Minibinder design against a bacterial histidine kinase

Target sequence: MLATLQHHASAINWQQLLSEIISSFDCTTGTIHFLDKDSGMLKLKAQQGIPEFLVPKLSEIPIGKGMAGIAAERKEPVEMCNLQTDNSGVARPAAKETKVEGSIAVPMLLKGNLYGTLGIAKPVPYDFTKEEQNSLMQIGEEMSRYIQEHATAGSSSV

Starting binder sequence: SEEEADEARYLSARQLRRHFAQMRRRAAEAGGLEALKFDLRAFLTILSMKDLSGHFRSEEAEREFERVLRDFTEEVFSQ

Folding the sequences together gives this model.
Amino acid sequence: MLATLQHHASAINWQQLLSEIISSFDCTTGTIHFLDKDSGMLKLKAQQGIPEFLVPKLSEIPIGKGMAGIAAERKEPVEMCNLQTDNSGVARPAAKETKVEGSIAVPMLLKGNLYGTLGIAKPVPYDFTKEEQNSLMQIGEEMSRYIQEHATAGSSSV
Amino acid sequence: SEEEADEARYLSARQLRRHFAQMRRRAAEAGGLEALKFDLRAFLTILSMKDLSGHFRSEEAEREFERVLRDFTEEVFSQ
């Protein structure tokens, strides 16, 4: 289990947690989005490696749109290669020509309930193994448990 | 201003050119061409993770963005 999840019982540094996840999977880029139940949108909580001019475009993501939105909708891991039919025709010419990335988004689930999404990427061709996908899902579950427990303990009724 | 509101709402080739200029400056300061190629691959990876449709003011703006992206990518990776 990542050190941040084990040692921060009262408050978690989500940016630090994301950095630890990225490093653990030899990635360079990542995002954490929380599900905002009032709006139904995934809202950006932490990010690493995203150019500043793109960050506003990632701040709120509808369920079903993009890798994060599709992972949330399907409640299962989504890789770029698995996304071709669902985001068909959106592959940009430069990305098509280079085939330069390994990327995955996983839903943060606890007992079937969605709490957000976790996305990571590296700028080399890479298919995440089943074991890596399962690890990401387990991390997402622990993140969800933390969110639930701290919402309950710290004023869950508001 | 109206231009600041547009840049907050829509992607543009101007933003992309600015980003590429910054990328070249950082590579010139450290790592040279190999750092530039790595950073460009990382940027292309980010673009592949995001559905950018609907984030442009017009089809013309989108085509210009894609042209600038293609031209820079070809220039850098051909070296």
């Amino acid at each position: 289990m990542l050190a941040t999840l084990q040692h921060h019982a009262s408050a978690i540094n989500w940016q630090q947690l994301l950095s630890e996840i990225i490093s653990s999977f030899d990635c360079t880029t990542g995002t954490i989005h929380f599900l905002d139940k009032d709006s139904g949108m995934l809202k950006l909580k932490a990010q690493q490696g995203i150019p500043e001019f793109l960050v506003p475009k990632l701040s709120e993501i509808p369920i079903g749109k993009g890798m994060a939105g599709i992972a949330a909708e399907r409640k299962e891991p989504v890789e770029m290669c698995n996304l071709q039919t669902d985001n068909s025709g959106v592959a940009r010419p430069a990305a098509k020509e280079t085939k330069v990335e390994g990327s995955i988004a996983v839903p943060m689930l606890l007992k079937g309930n969605l709490y957000g999404t976790l996305g990571i990427a590296k700028p080399v061709p890479y298919d995440f193994t089943k074991e890596e996908q399962n690890s990401l899902m387990q991390i997402g579950e622990e993140m969800s448990r933390y969110i639930q427990e701290h919402a309950t303990a710290g004023s869950s009724s508001v | 201003s109206e231009e600041e509101a547009d840049e907050a709402r829509y992607l543009s080739a101007r933003q992309l050119r600015r980003h590429f200029a910054q990328m070249r400056r950082r590579a010139a300061e450290a790592g040279g061409l190999e750092a530039l190629k790595f950073d460009l691959r990382a940027f292309l990876t980010i673009l592949s993770m995001k559905d950018l449709s609907g984030h442009f003011r017009s089809e013309e703006a989108e085509r210009e963005f894609e042209r600038v992206l293609r031209d820079f990518t070809e220039e850098v990776f051909s070296q």

The site on the histidine kinase included a hydrophobic patch (Ile50, Pro51, Phe53, Leu54 and Leu58) bordered by Lys57, along with strand and loop surfaces around Thr29, Met67, Val100 and Pro123. The 79-residue binder laid its third helix across the site, while its first two helices and nearby loops approached target Phe53 and Lys57. All structures here were predicted, and all binding outcomes were calculated from them rather than measured. Each design was made by mutating the running best binder, initially the starting sequence, and was compared with it.

1. R9Q+L16D changed two binder residues at the rim, where Arg9 grazed target Lys57 and Leu16 grazed target Phe53. Predicted binding was greatly reduced, and the starting design was kept. The variant could not be placed reliably. A charge replacing leucine may have disturbed the binder's helical packing, but neither mutation was tested alone.

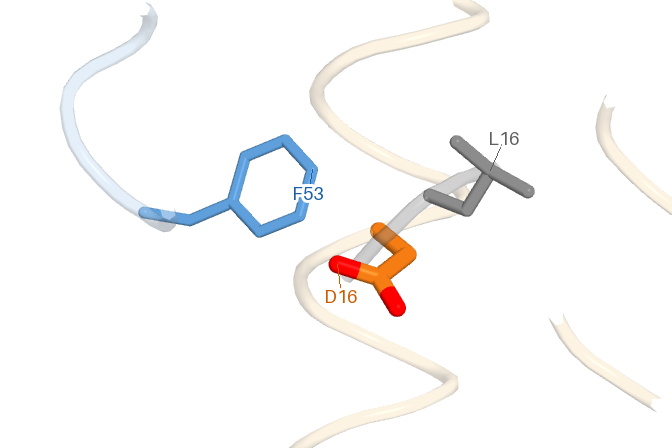
L16D near target Phe53, overlaid on the earlier pose, with the old side chain gray, the new one orange and the target blue. The close-ups each come from a single predicted structure, whose polar contacts are dashed; the text goes by what most predictions agree on, which may be fewer bonds.

2. L11Y+L69Y replaced binder Leu11, which rested against target Phe53 and Lys57, and binder Leu69, which had no consistent target contact. The calculation strongly disfavored the pair, and it was dropped. No dependable binding arrangement emerged, possibly because a bulkier, more polar tyrosine fitted poorly at one or both positions.

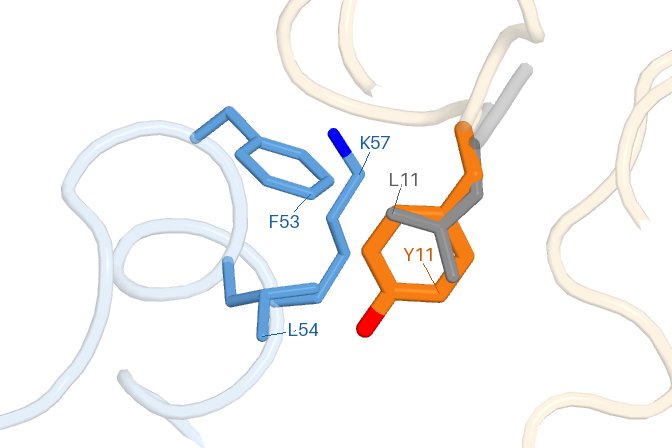
L11Y beside target Phe53, Leu54 and Lys57.

3. I46Q put an amide in the third helix, where binder Ile46 touched target Thr29, Ile50 and Pro51. Predicted binding improved, making this the running best. In a shifted pose, Gln46 hydrogen-bonded to target Thr29 and binder Met49 formed a backbone-to-backbone hydrogen bond with target Met67, while binder Lys50 released target Lys57. The new bonds plausibly outweighed that loss.

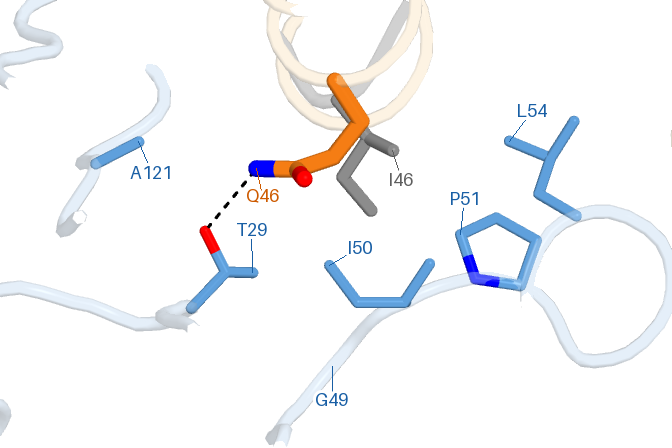
I46Q among target Thr29, Gly49, Ile50 and Pro51.

4. S48L enlarged binder Ser48, which only brushed target Met80 and Ser88. The mutation was predicted to destabilize the complex severely and was discarded. Leu48 lay against target Met80, Ala95 and Val100, while binder Thr45 lost target Glu101. The added contacts did not explain the result, though crowding was possible.

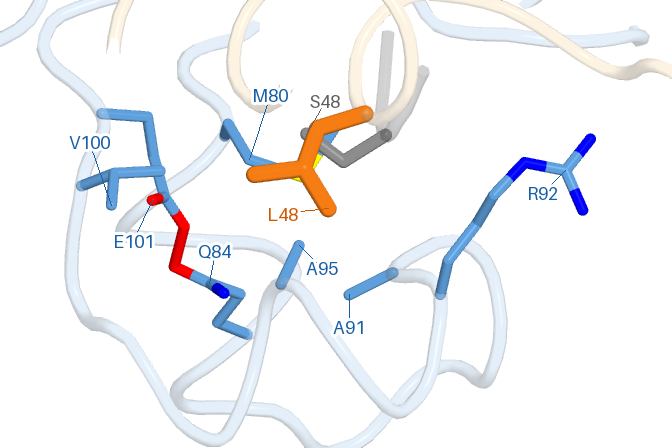
S48L facing target Met80, Ala95, Val100 and Glu101.

5. F43V+F56Y altered binder Phe43, seated on target Pro51 and Phe53, and binder Phe56, which had no regular target partner. The pair was expected to hurt binding badly and was not kept. Val43 scarcely reached target Pro51, Tyr56 stayed unengaged, and binder Gln46 lost its packing against target Thr29. Removing aromatic cover from the hydrophobic patch was the likelier cause, although it was not isolated.

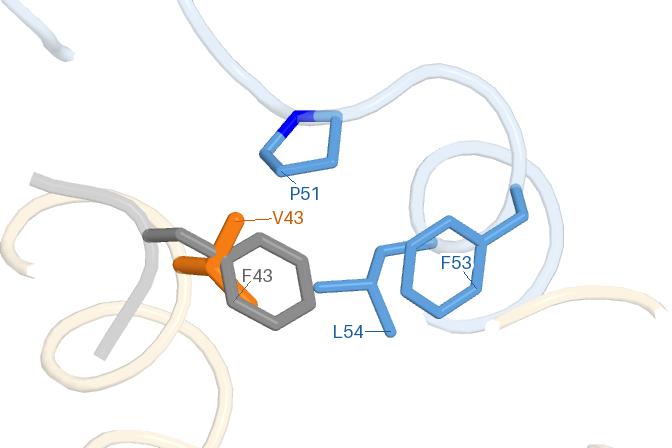
F43V next to target Pro51, Phe53 and Leu54.

6. S48H+S78D changed binder Ser48, in glancing contact with target Met80 and Ser88, and binder Ser78, outside the interface. Predicted binding fell sharply, so both serines stayed. His48 met target Met80 and Pro93 and hydrogen-bonded to target Glu101, while Asp78 found no partner. Together with the leucine result, this suggested that position 48 tolerated bulk poorly, though Asp78 may have contributed.

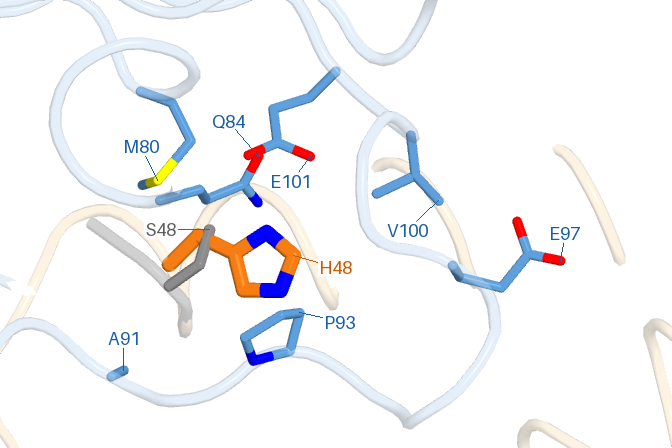
S48H with target Met80, Pro93 and Glu101.

7. E7D shortened binder Glu7, whose backbone hydrogen-bonded to target Lys57. It was heavily disfavored by the calculation and set aside. The pose moved and Asp7 made no lasting target contact. Since the lost bond involved the backbone, the effect was probably indirect, perhaps through aspartate's weaker preference for helices.

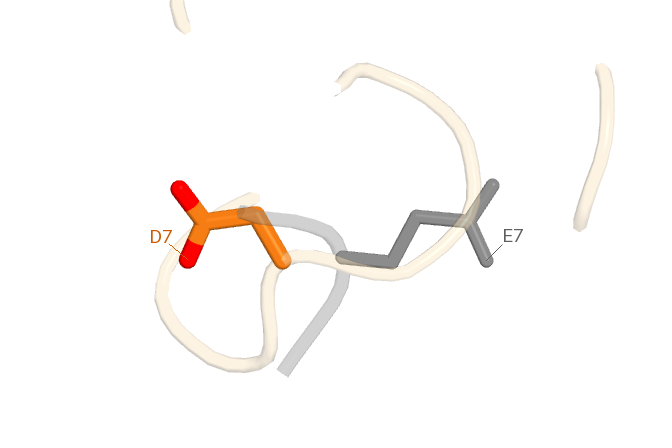
E7D, with no target residue near enough to draw.

8. F38Y+D51Q replaced binder Phe38, against target Pro123, and binder Asp51, against target Lys65. A large loss of predicted binding left the running best in place. The calculation settled on no trustworthy pose. Removing a negative charge beside lysine could have mattered, as could adding a hydroxyl to a nonpolar contact.

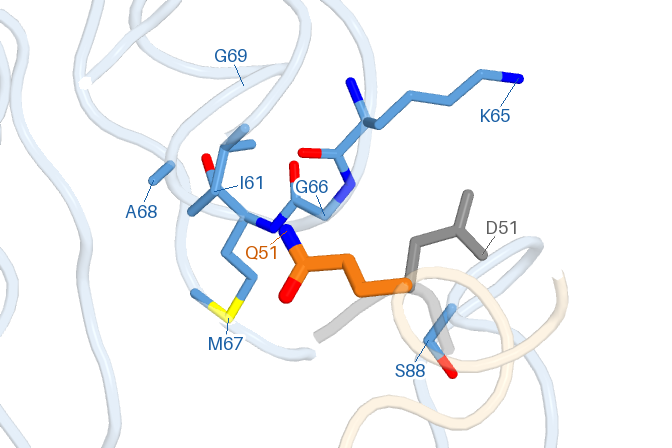
D51Q overlaid on the earlier pose, near target Lys65, Gly66 and Met67.

9. K50F+F65W changed binder Lys50, which leaned on target Leu58, and binder Phe65, which touched target Phe53. The pair was predicted to stabilize the complex and joined I46Q in the running best. Phe50 reached target Thr31, Ile50, Leu58 and Ile61, while Trp65 stayed on target Phe53. As the pose shifted, binder Asp51 formed a salt bridge with target Lys65, and binder Gln46 and His55 hydrogen-bonded to the backbones of target Gly49 and Lys57, respectively. A ring probably suited the largely nonpolar surroundings better than lysine, but either mutation could have contributed.

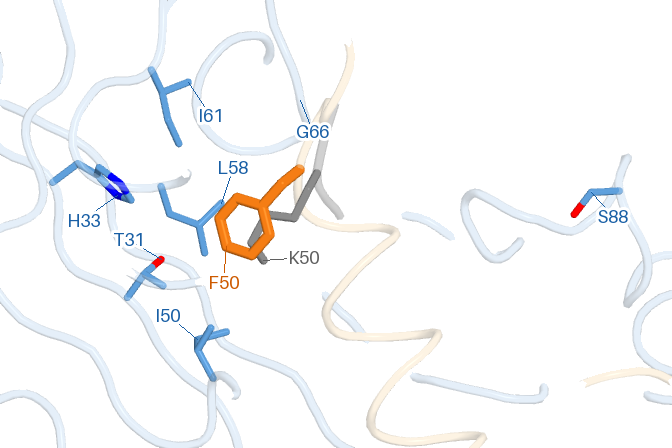
K50F among target Thr31, Ile50, Leu58 and Ile61.

10. R9F+F50M exchanged binder Arg9, at the edge of target Lys57, and binder Phe50, nestled among target Thr31, Ile50, Leu58 and Ile61. Predicted binding was much reduced, and neither mutation was retained. Phe9 remained peripheral, while Met50 lay against target Leu54, Lys57 and Leu58. The binder shifted and lost its hydrogen bonds to target Thr29 and Met67, suggesting that flexible methionine anchored it less well than the ring.

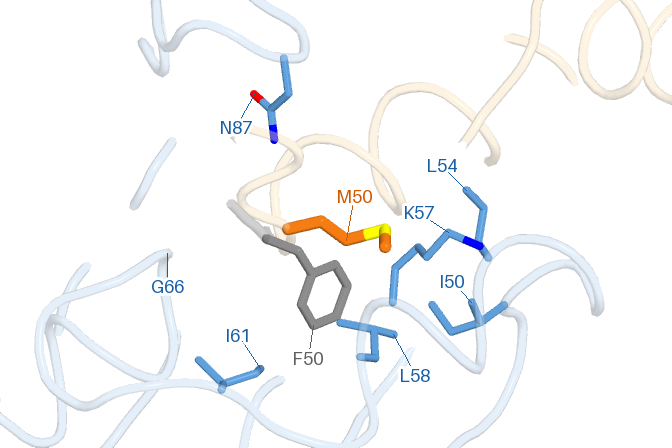
F50M with target Ile50, Leu54, Lys57, Leu58 and Ile61.

11. E7D recurred on the newer running best, where the backbone of binder Glu7 still bonded to target Lys57. Predicted binding was essentially unchanged, and Glu7 was kept. This time Asp7 preserved the bond despite a shift in pose. The cost of this mutation apparently depended on the rest of the interface.

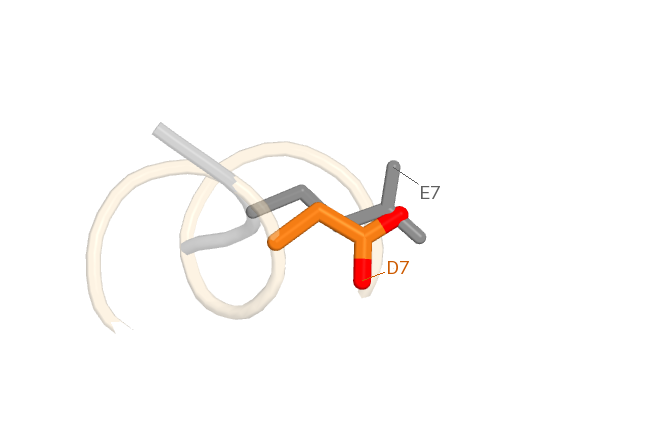
E7D in the newer background, with no target residue within drawing range.

12. F38V+M49S trimmed binder Phe38, on target Pro123, and binder Met49, which contacted target Thr29, Met67 and Ala121. The calculation disfavored this design, and it was dropped. Val38 lost touch with the target, whereas Ser49 held only target Met67, backbone bond included. The pose moved and binder Gln46 lost target Thr29. Both smaller side chains probably left nonpolar surface uncovered.

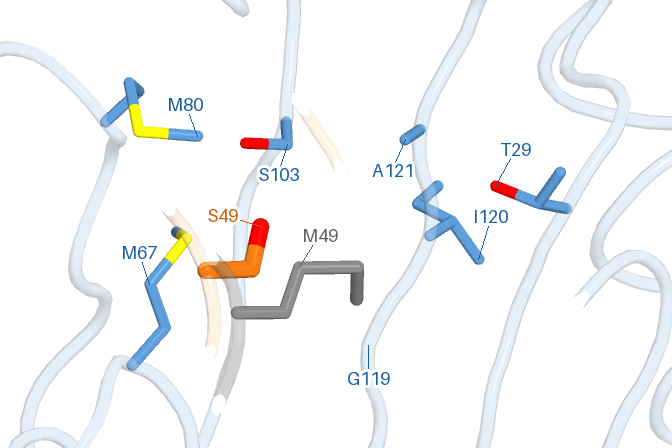
M49S near target Thr29, Met67, Ser103 and Ala121.

13. T45V+Q46I replaced binder Thr45, beside target Glu101, and reverted binder Gln46, which touched target Ile50 and hydrogen-bonded to target Thr29 and Gly49. The combination was expected to help and became the running best. Val45 settled against target Val100 and Ala121, and Ile46 against target Thr29 and Ile50. Target Lys65 traded its salt bridge with binder Asp51 for a bond to the backbone of binder Ser53. Nonpolar packing may have repaid the lost polar bonds. Because glutamine had earlier been favored over isoleucine, the gain could have come from Val45 or from the altered surroundings of position 46.

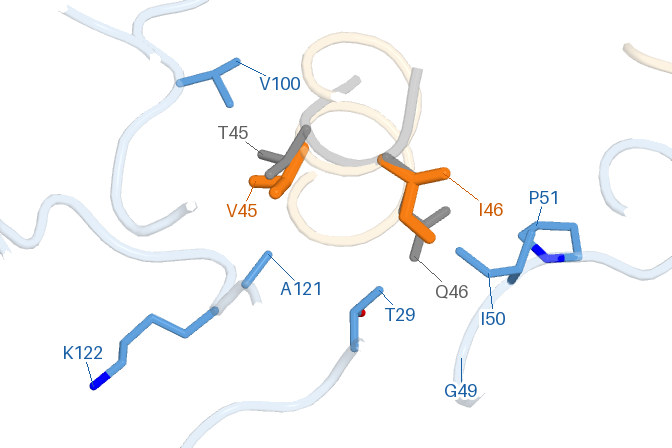
T45V+Q46I with target Thr29, Ile50, Val100 and Ala121.

14. F50I+E66W changed binder Phe50, then against target Ile50, Leu58 and Ile61, and binder Glu66, which lacked a stable target contact. Predicted binding was reduced, so the running best stood. Binder Ile50 reached only target Leu58, Trp66 met target Ala91, and binder Trp65 left target Phe53. The shorter reach at position 50 was a plausible cause, though the added tryptophan may also have displaced its neighbor.

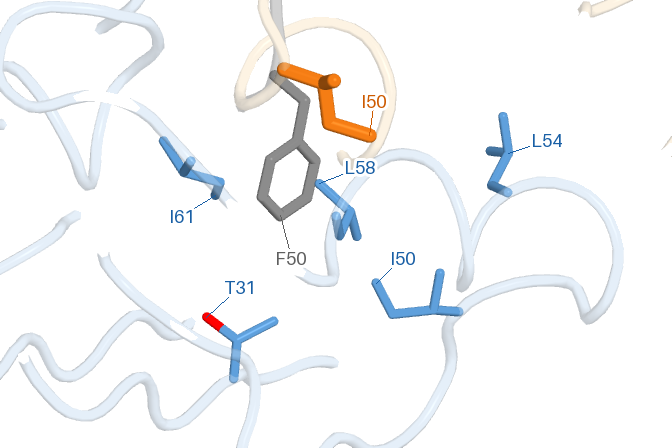
F50I beside target Ile50, Leu58 and Ile61.

15. V45I added a carbon to binder Val45, which sat against target Val100 and Ala121. The calculation showed no clear preference, and valine stayed. Ile45 touched target Pro123 instead, and binder Ser53 lost its bond to target Lys65. The position seemed to accept either branched hydrophobic residue.

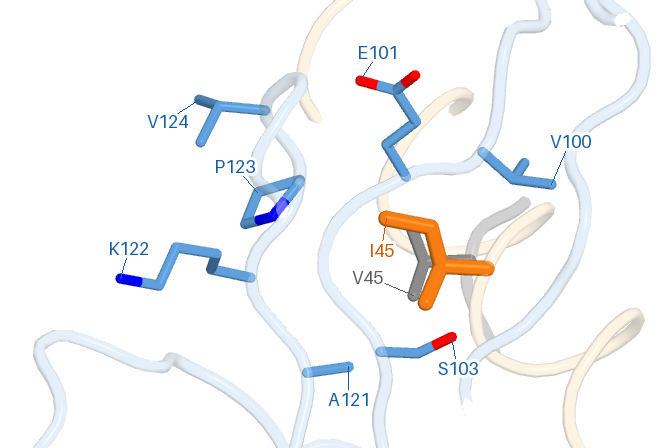
V45I near target Val100, Ala121 and Pro123.

16. L16I+R41F altered two marginal contacts, binder Leu16 with target Phe53 and binder Arg41 with target Pro123. The pair was predicted to destabilize the complex greatly and was discarded. Ile16 disengaged, while Phe41 spread over target Thr29, Glu101, Ala121, Lys122 and Pro123. In the shifted pose, binder Gln15, His19 and Phe38 lost target Phe53, Pro51 and Pro123, respectively. The new ring may have gained its contacts by pulling the binder off established ones.

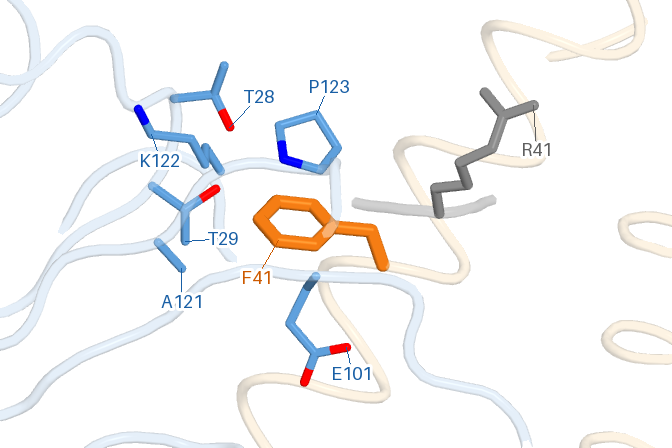
R41F facing target Thr29, Glu101, Ala121, Lys122 and Pro123.

17. H55Q+R70H replaced binder His55, alongside target Lys57, and binder Arg70, which made no sustained target contact. Predicted binding stayed about level, and the pair was not adopted. Gln55 remained against target Lys57 and added a hydrogen bond to its backbone, while His70 stayed free of the target. An exposed bond competing with water may have offered little net gain.

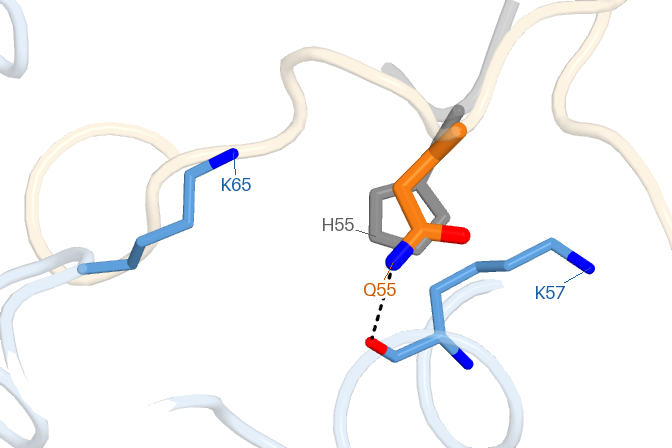
H55Q with target Lys57 and Lys65.

18. Y10E+L69F changed binder Tyr10, which skimmed target Lys57, and binder Leu69, which lay off the interface. These mutations were expected to hurt and were not carried forward. The Glu10 backbone bonded to target Lys57 and Phe69 found no target partner, while binder Leu11 lost target Leu54. That loss or altered packing within the binder may have been responsible, but the contacts left the cause unclear.

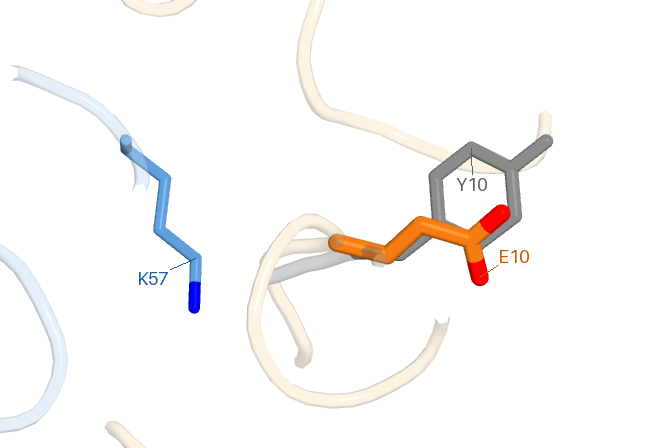
Y10E beside target Lys57.

The best overall was design 13, which differed from the start by T45V+K50F+F65W. Its predicted binding was greatly improved over the starting design, and its interface was modelled with confidence.

Final binder sequence: SEEEADEARYLSARQLRRHFAQMRRRAAEAGGLEALKFDLRAFLVILSMFDLSGHFRSEEAEREWERVLRDFTEEVFSQ

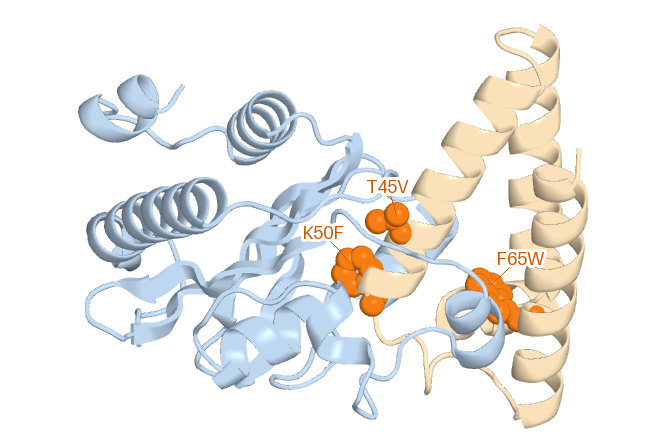
The final complex, with the target pale blue, the binder pale orange and side chains that differ from the start as orange spheres.

The predictions favored a binder whose third helix and following loop presented a mostly hydrophobic face. That meant phenylalanine at binder position 50 against target Ile50, Leu58 and Ile61, valine or isoleucine at 45, and aromatic residues at 43 and 65 against target Phe53. Binder Phe38 covered target Pro123, and binder Met49 combined side-chain packing with a backbone bond to target Met67. Position 46 accommodated isoleucine or glutamine, depending on context. Binder Leu11, Gln15 and His19 completed the cover around target Phe53, while binder Asp51 and Ser53 met target Lys65. Many of these preferences rested on paired mutations or on contacts alone.

The calculation disfavored designs with bulk at binder position 48, smaller side chains at 38, 43 or 49, methionine or isoleucine at 50, or phenylalanine at 41. Extra contacts and hydrogen bonds did not by themselves improve predicted binding, particularly when established contacts were lost in exchange.